The target is a DUF218 domain-containing protein from Bacteroidota: MKTIKFLIYIGISWFSIHELYTIFDGIFSQPQKSEFAIIFGNTVNEDGTLSRRLEERVKKGLELYKSNTVEKLFVSGGLGKEGHYEGQKMAEYLIHKGVPANAIFIDDEGNTSWLTALNFKKQFPNCKSVVVVSQFYHITRSKLAFRKIDIDQVSGASPNYFEWRDLYGLFREFFGFYKYYFILSFDH

The starting binder is a nanobody of 121 residues: QVQLVESGGGLVQAGGSLRLSCAASGFTFSIYMEAWYRQAPGKEREWVAAIDREEDVKRYADSVKGRFTISRDNAKNTVYLQMNSLKPEDTAVYYCNVITRRRGYLLDSYWGQGTQVTVSA

Modelled complex:
Amino acid sequence: MKTIKFLIYIGISWFSIHELYTIFDGIFSQPQKSEFAIIFGNTVNEDGTLSRRLEERVKKGLELYKSNTVEKLFVSGGLGKEGHYEGQKMAEYLIHKGVPANAIFIDDEGNTSWLTALNFKKQFPNCKSVVVVSQFYHITRSKLAFRKIDIDQVSGASPNYFEWRDLYGLFREFFGFYKYYFILSFDH
Amino acid sequence: QVQLVESGGGLVQAGGSLRLSCAASGFTFSIYMEAWYRQAPGKEREWVAAIDREEDVKRYADSVKGRFTISRDNAKNTVYLQMNSLKPEDTAVYYCNVITRRRGYLLDSYWGQGTQVTVSA
Repeated sequence: MKTIKFLIYIGISWFSIHELYTIFDGIFSQPQKSEFAIIFGNTVNEDGTLSRRLEERVKKGLELYKSNTVEKLFVSGGLGKEGHYEGQKMAEYLIHKGVPANAIFIDDEGNTSWLTALNFKKQFPNCKSVVVVSQFYHITRSKLAFRKIDIDQVSGASPNYFEWRDLYGLFREFFGFYKYYFILSFDH
Repeated sequence: QVQLVESGGGLVQAGGSLRLSCAASGFTFSIYMEAWYRQAPGKEREWVAAIDREEDVKRYADSVKGRFTISRDNAKNTVYLQMNSLKPEDTAVYYCNVITRRRGYLLDSYWGQGTQVTVSA
């Protein structure tokens, strides 16, 4: 009984420490000058407009481009359940905002953060620096994915945008991080 | 060789209408998006309207929403901009823009030479 309670407290403490790290890493991540920003997909509304969450994410990527922090944008997202290719819709938004088309690259097959990393490496095998752009809770696992494909410099950026359902995303990221940490270690 | 030829510009009084056309030829890659931009004297080029190829979704800048309509005739490889209720602020050179998608991820941008639209008070 006492040993079981002690193990439970250790587990809760580890979970809490990891979650705090994920929050700080995501919110206080400092983007470094890089060749690409990697923008991960999210919901596109039925009418083809970006959801608020996705729009804020894409706006962060646009900010990095306009400030010359990144040279190019890699937008990654496949067919969402609303019937739109997320990468395509992100690219349309960026073009509308004045980004040259030759600075934007679309990945229609990036259905997971790991597939996005693999597809990026296949297309740009000589790239050495990226900024991963996503919601704060996703930054830590996204950086892990890009480090696992041997990108030398991986930094992160997240929009200043919060929804209550982000707490569930943060909870899930604990398990997603260790899935990537252990599984991707063997697939290298 | 890729060519984009705009036509339909001219002088019109405020409240009038014009229809711009952009005939496209010479493309070897699939078209991803067609758009209209404009540039007024002393200003930077600004986006006006766009239409994507796959879903025919139309988008407009706030300044022209409800007054301008973008459309496409695939048989003629021509994109149109119907401009109604024109204002002097709409005076600019209007440019056709076509974006192609190559190898699934590469985008290339092509521009026409522009057509002048002048709206008198």

The site comprises a target helix bearing Q88, K89, E92, I95 and H96, a hydrophobic strand from I104 to I106, and nearby residues including H84, Y85, A101, D108 and Q123. Numbering runs sequentially along each chain and follows no antibody scheme. Every structure and binding effect described here is computed, not measured.

In the first round, as a result of L107V in CDR3, predicted affinity decreases. Neither the starting nanobody nor this variant can be placed reliably on the target, so contacts cannot explain the loss. The starting design remains the running best.

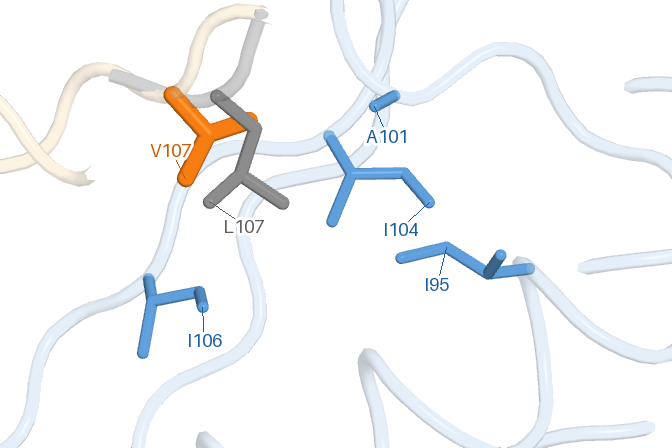
L107V, with the old side chain in gray, the new one in orange, and target I95, A101, I104 and I106 in blue. Dashes in these pictures mark polar contacts in a single prediction; some don't hold up in repeat predictions, and the text doesn't count them.

Introduced into CDR1, Y32F gives an improved predicted affinity. A credible binding mode emerges, with F32 lying against target Q88, E92 and I106. The substitution removes only a hydroxyl, which may be costly to bury here, although there is no reliable earlier structure for comparison. F32 is carried forward.

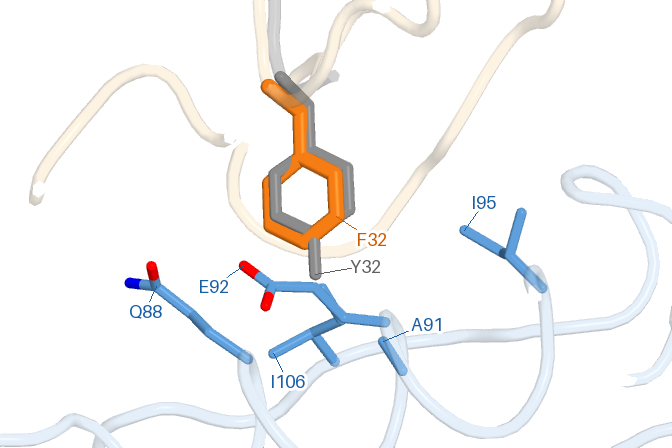
Y32F with target Q88, A91, E92, I95 and I106.

Introduce F32H/E54N/R101M/L107M and the result is a steep decline in predicted binding. The nanobody no longer has a well-defined placement. In the running best, F32, R101 and L107 all meet target I106, and R101 forms a salt bridge with target D108. Disturbing this cluster is a plausible cause, but no single substitution can be blamed, and all four are discarded.

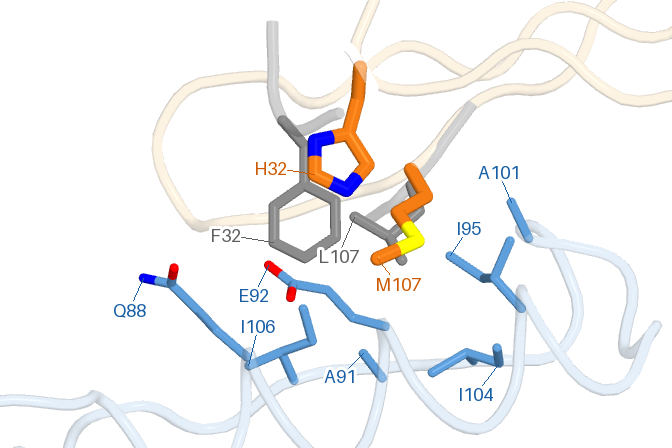
L107M and F32H with target Q88, E92, I95, A101, I104 and I106.

With V57I applied in CDR2, modelled binding is enhanced. V57 grazes target D47 and K89, and the larger isoleucine also brushes G48. Meanwhile, binder R59 no longer sits close to target K89, so relief of charge repulsion may contribute. I57 joins the running best.

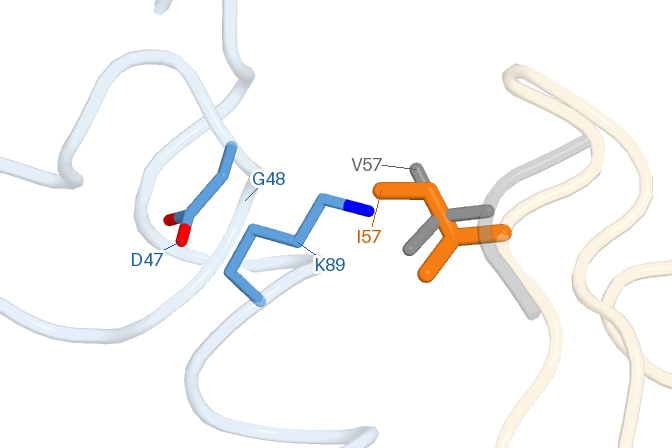
V57I with target D47, G48 and K89.

As a result of E54R in CDR2, predicted affinity increases. The glutamate scarcely reaches target Q88, whereas arginine rests against Y85 and Q88, hydrogen-bonds to Q88 and forms a salt bridge with target D108. A long, positive side chain appears to suit this acidic neighbor. Binder M33 also gains contact with target H96, and R54 is kept.

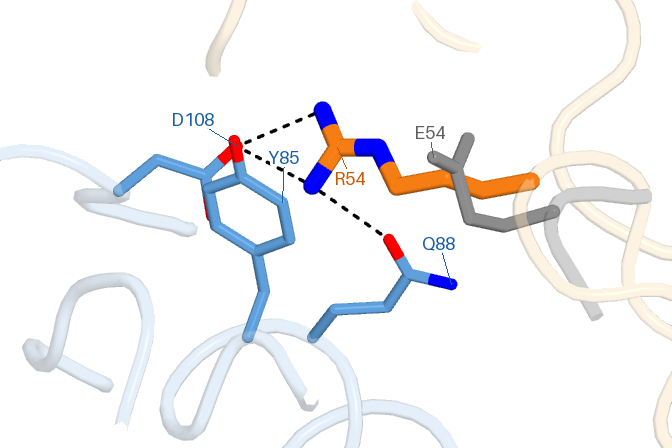
E54R with target Y85, Q88 and D108.

Placed in CDR3, Y105R compromises computed affinity. The tyrosine lies against target F105, Q123 and F124, hydrogen-bonds to Q123, and makes a backbone-to-backbone hydrogen bond with I106. Arginine only skims target I104, F105 and Q123, and the loss of both bonds along with close packing probably explains the decline. Binder M33 also loses its packing with target H96. The running best is unchanged.

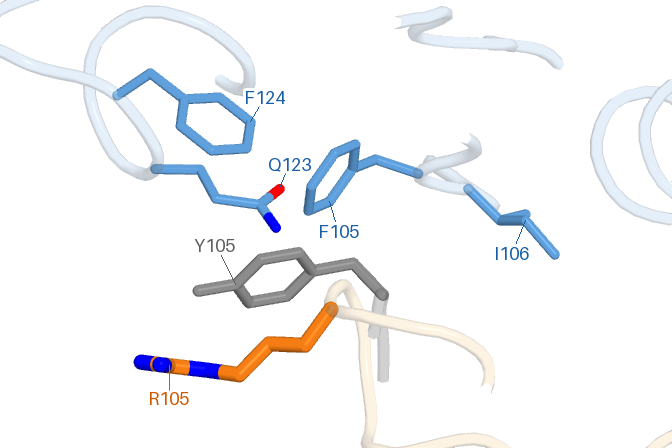
Y105R with target F105, I106, Q123 and F124.

Introduce R54L and predicted binding declines. Leucine still covers target Y85 and Q88, but it can supply neither the hydrogen bond to Q88 nor the salt bridge to D108, and binder M33 again loses its hold on target H96. Packing alone seems insufficient at this position, so R54 stays.

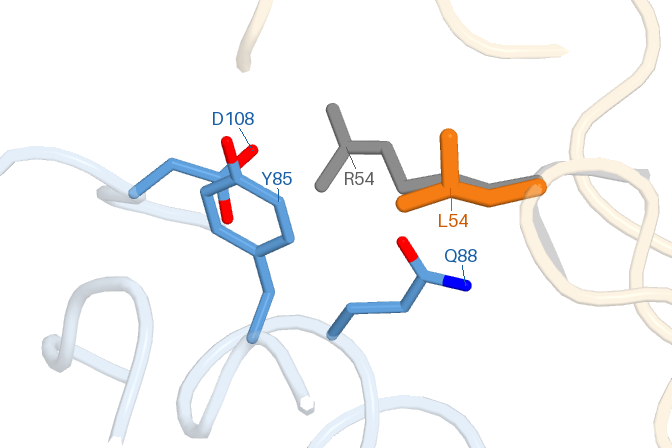
R54L with target Y85, Q88 and D108.

With Y105V applied, expected binding is reduced. Valine keeps contact with target F105 and Q123 but loses F124 and both hydrogen bonds, and the contact between binder M33 and target H96 lapses too. Two quite different replacements have now forfeited the same bonds, which suggests that polar anchoring matters here. The substitution is set aside.

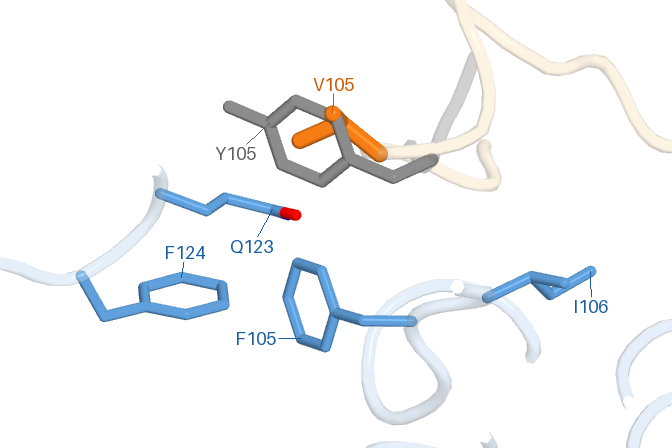
Y105V with target F105, I106, Q123 and F124.

As a result of E55T in CDR2, predicted affinity falls sharply. The glutamate leans on target H84, hydrogen-bonds to it and forms a salt bridge with K89, whereas the short, neutral threonine merely grazes K89. Binder R59 also loses a hydrogen bond to the backbone of target G48. New packing between binder I57 and target H84 apparently cannot make up for the missing carboxylate, and T55 is dropped.

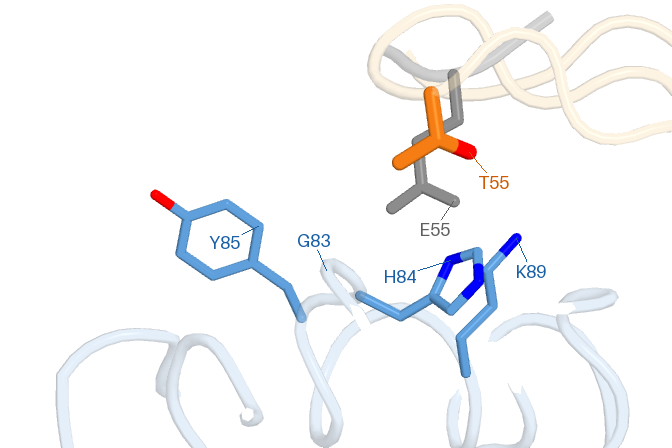
E55T with target G83, H84, Y85 and K89.

Introduced into CDR3, I99V improves modelled affinity. Both side chains sit against target I95 and A101, a nonpolar patch suited to either, so the contacts do not explain the gain. V99 enters the running best.

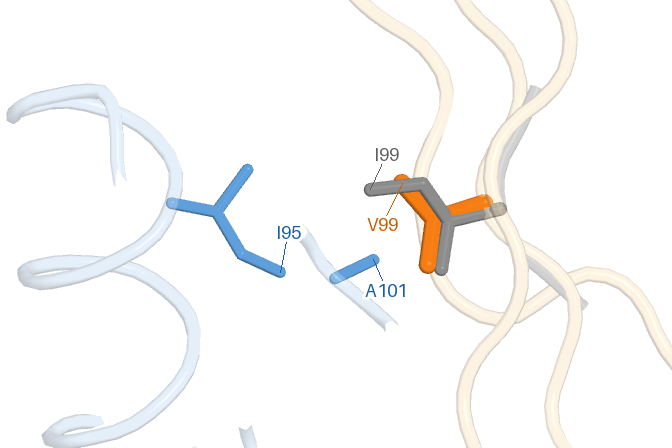
I99V with target I95 and A101.

Introduce D52S/E55D/G104K/Y105S and the result is an improvement in predicted binding. In CDR2, D52 hydrogen-bonds to target Q88 and pairs with K89, but it lies near the like charge of E92. Serine exchanges all of this for a hydrogen bond to E92, plausibly relieving repulsion. D55 gives up packing against target H84 yet preserves the hydrogen bond to it and the salt bridge with K89.

In CDR3, K104 makes only glancing contact with target I106, as glycine does, and with E109. S105 sheds the aromatic packing but retains the hydrogen bonds to target I106 and Q123 that arginine and valine lose. Binder V99 no longer packs against target A101. All four substitutions are carried forward, and their separate contributions remain unknown.

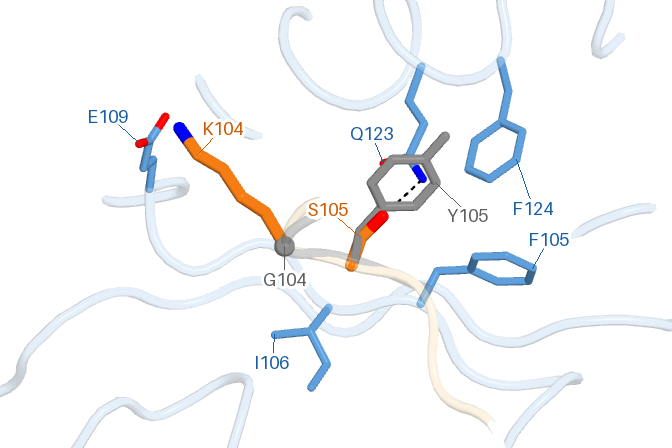
Y105S and G104K with target F105, I106, E109, Q123 and F124.

With S52A applied, computed binding is roughly maintained. Alanine loses the hydrogen bond to target E92 and only brushes K89 and E92. Binder F32 gains contact with target A91, while binder R54 loses its packing with Q88 and its salt bridge to target D108. The serine hydroxyl thus looks dispensable, but without a clear gain the running best keeps S52.

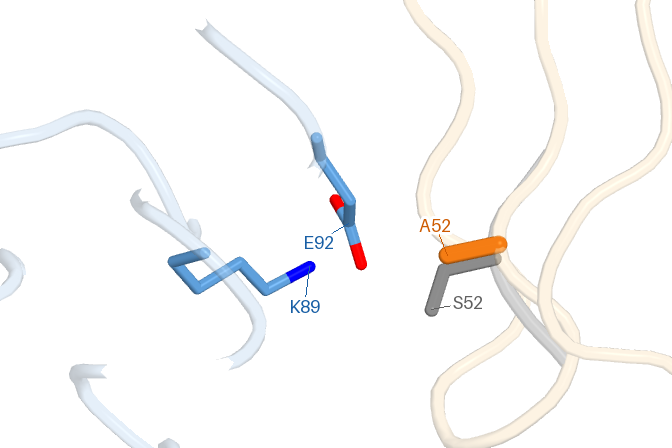
S52A with target K89 and E92.

After M33L in CDR1, predicted affinity holds about level. Leucine keeps methionine's contacts with target E92 and I95 but misses H96, and the salt bridge from binder R54 is lost. Gains elsewhere may compensate: binder F32 and V99 meet target A91 and A101, respectively, and binder R59 bonds to the backbone of target G48. M33 is retained.

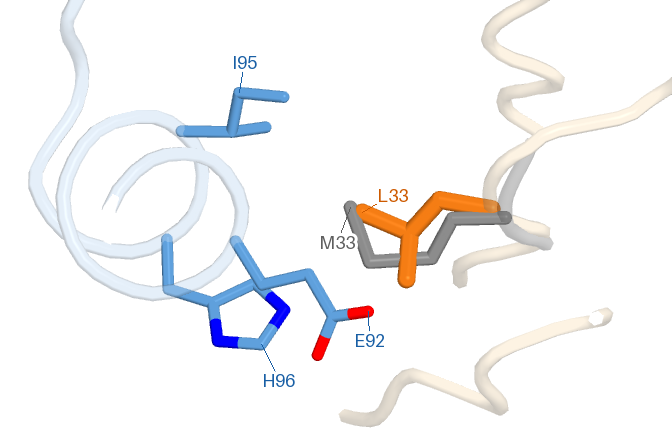
M33L with target E92, I95 and H96.

Introduced into the binder's CDR3, D108E leaves predicted affinity essentially conserved. Either acid only just reaches target A101. Binder S105 trades its backbone hydrogen bond with target I106 for packing, which suggests that this bond alone is not decisive. The running best stays as it is.

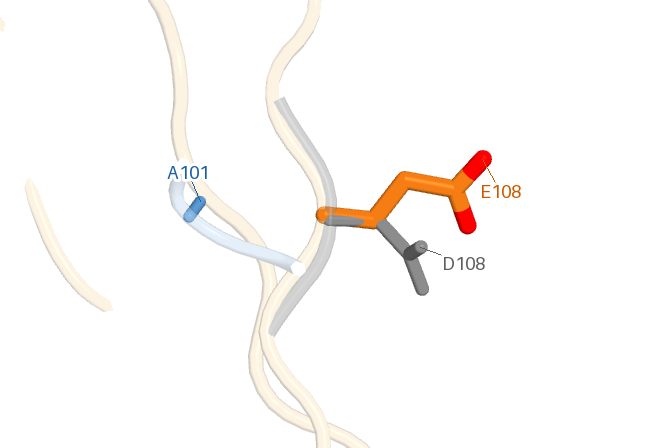
Binder D108E with target A101.

With F32W applied, modelled binding is reduced. Tryptophan adds target A91 and I95 to the existing contacts with Q88, E92 and I106. However, binder V99 loses its packing against target I95, and binder S105 its backbone bond to I106. The larger ring may be crowding its neighbors, and F32 stays.

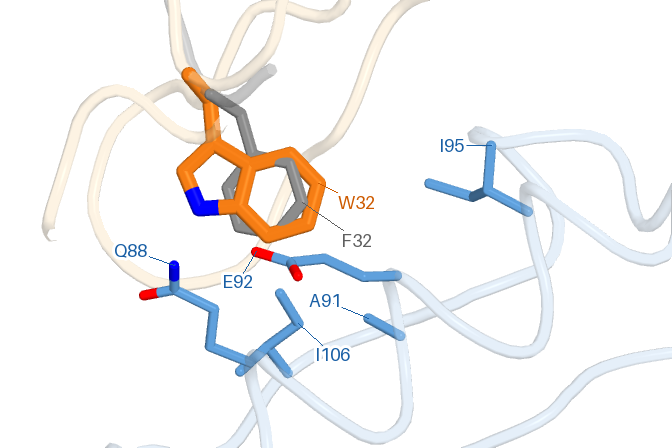
F32W with target Q88, A91, E92, I95 and I106.

The best design overall carries Y32F/D52S/E54R/E55D/V57I/I99V/G104K/Y105S, has a confidently modelled interface, and is predicted to bind far better than the start: QVQLVESGGGLVQAGGSLRLSCAASGFTFSIFMEAWYRQAPGKEREWVAAISRRDDIKRYADSVKGRFTISRDNAKNTVYLQMNSLKPEDTAVYYCNVVTRRRKSLLDSYWGQGTQVTVSA

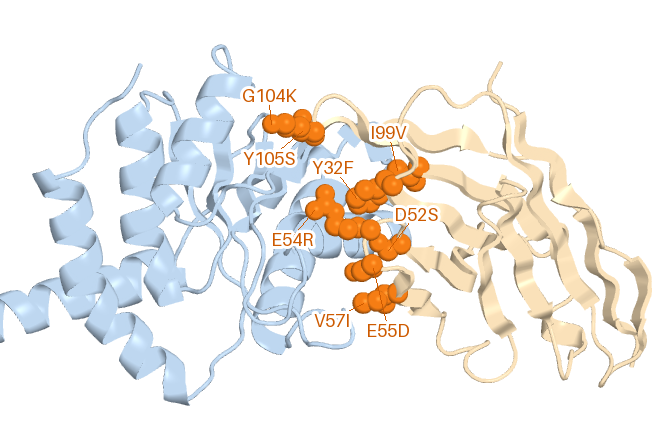
The final complex, with the target in pale blue, the binder in pale orange and the side chains that differ from the start as orange spheres.

For this target, the predictions favor a nonpolar surface spanning the helix and strand. Binder F32, M33, V99 and framework W47 cover the helix, while F32, L106 and L107 meet the strand. Fit appears to count for more than bulk: phenylalanine is preferred to tyrosine or tryptophan at 32, valine to isoleucine at 99, and leucine to valine at 107. At 57, which ends up against target H84, isoleucine is preferred to valine.

Around this surface, the predictions favor complementary polar groups: arginines at binder 54 and 101 facing target D108, an acid at 55 for target H84 and K89, and a residue at 105 that hydrogen-bonds to target Q123. A small neutral residue is well tolerated at 52, beside target E92, as are the conservative changes tried at binder 33 and 108. The changes to avoid are removing the acid at 55, leaving 54 acidic or purely hydrophobic, placing arginine or valine at 105, and altering several partners of target I106 at once in the manner of F32H, R101M and L107M.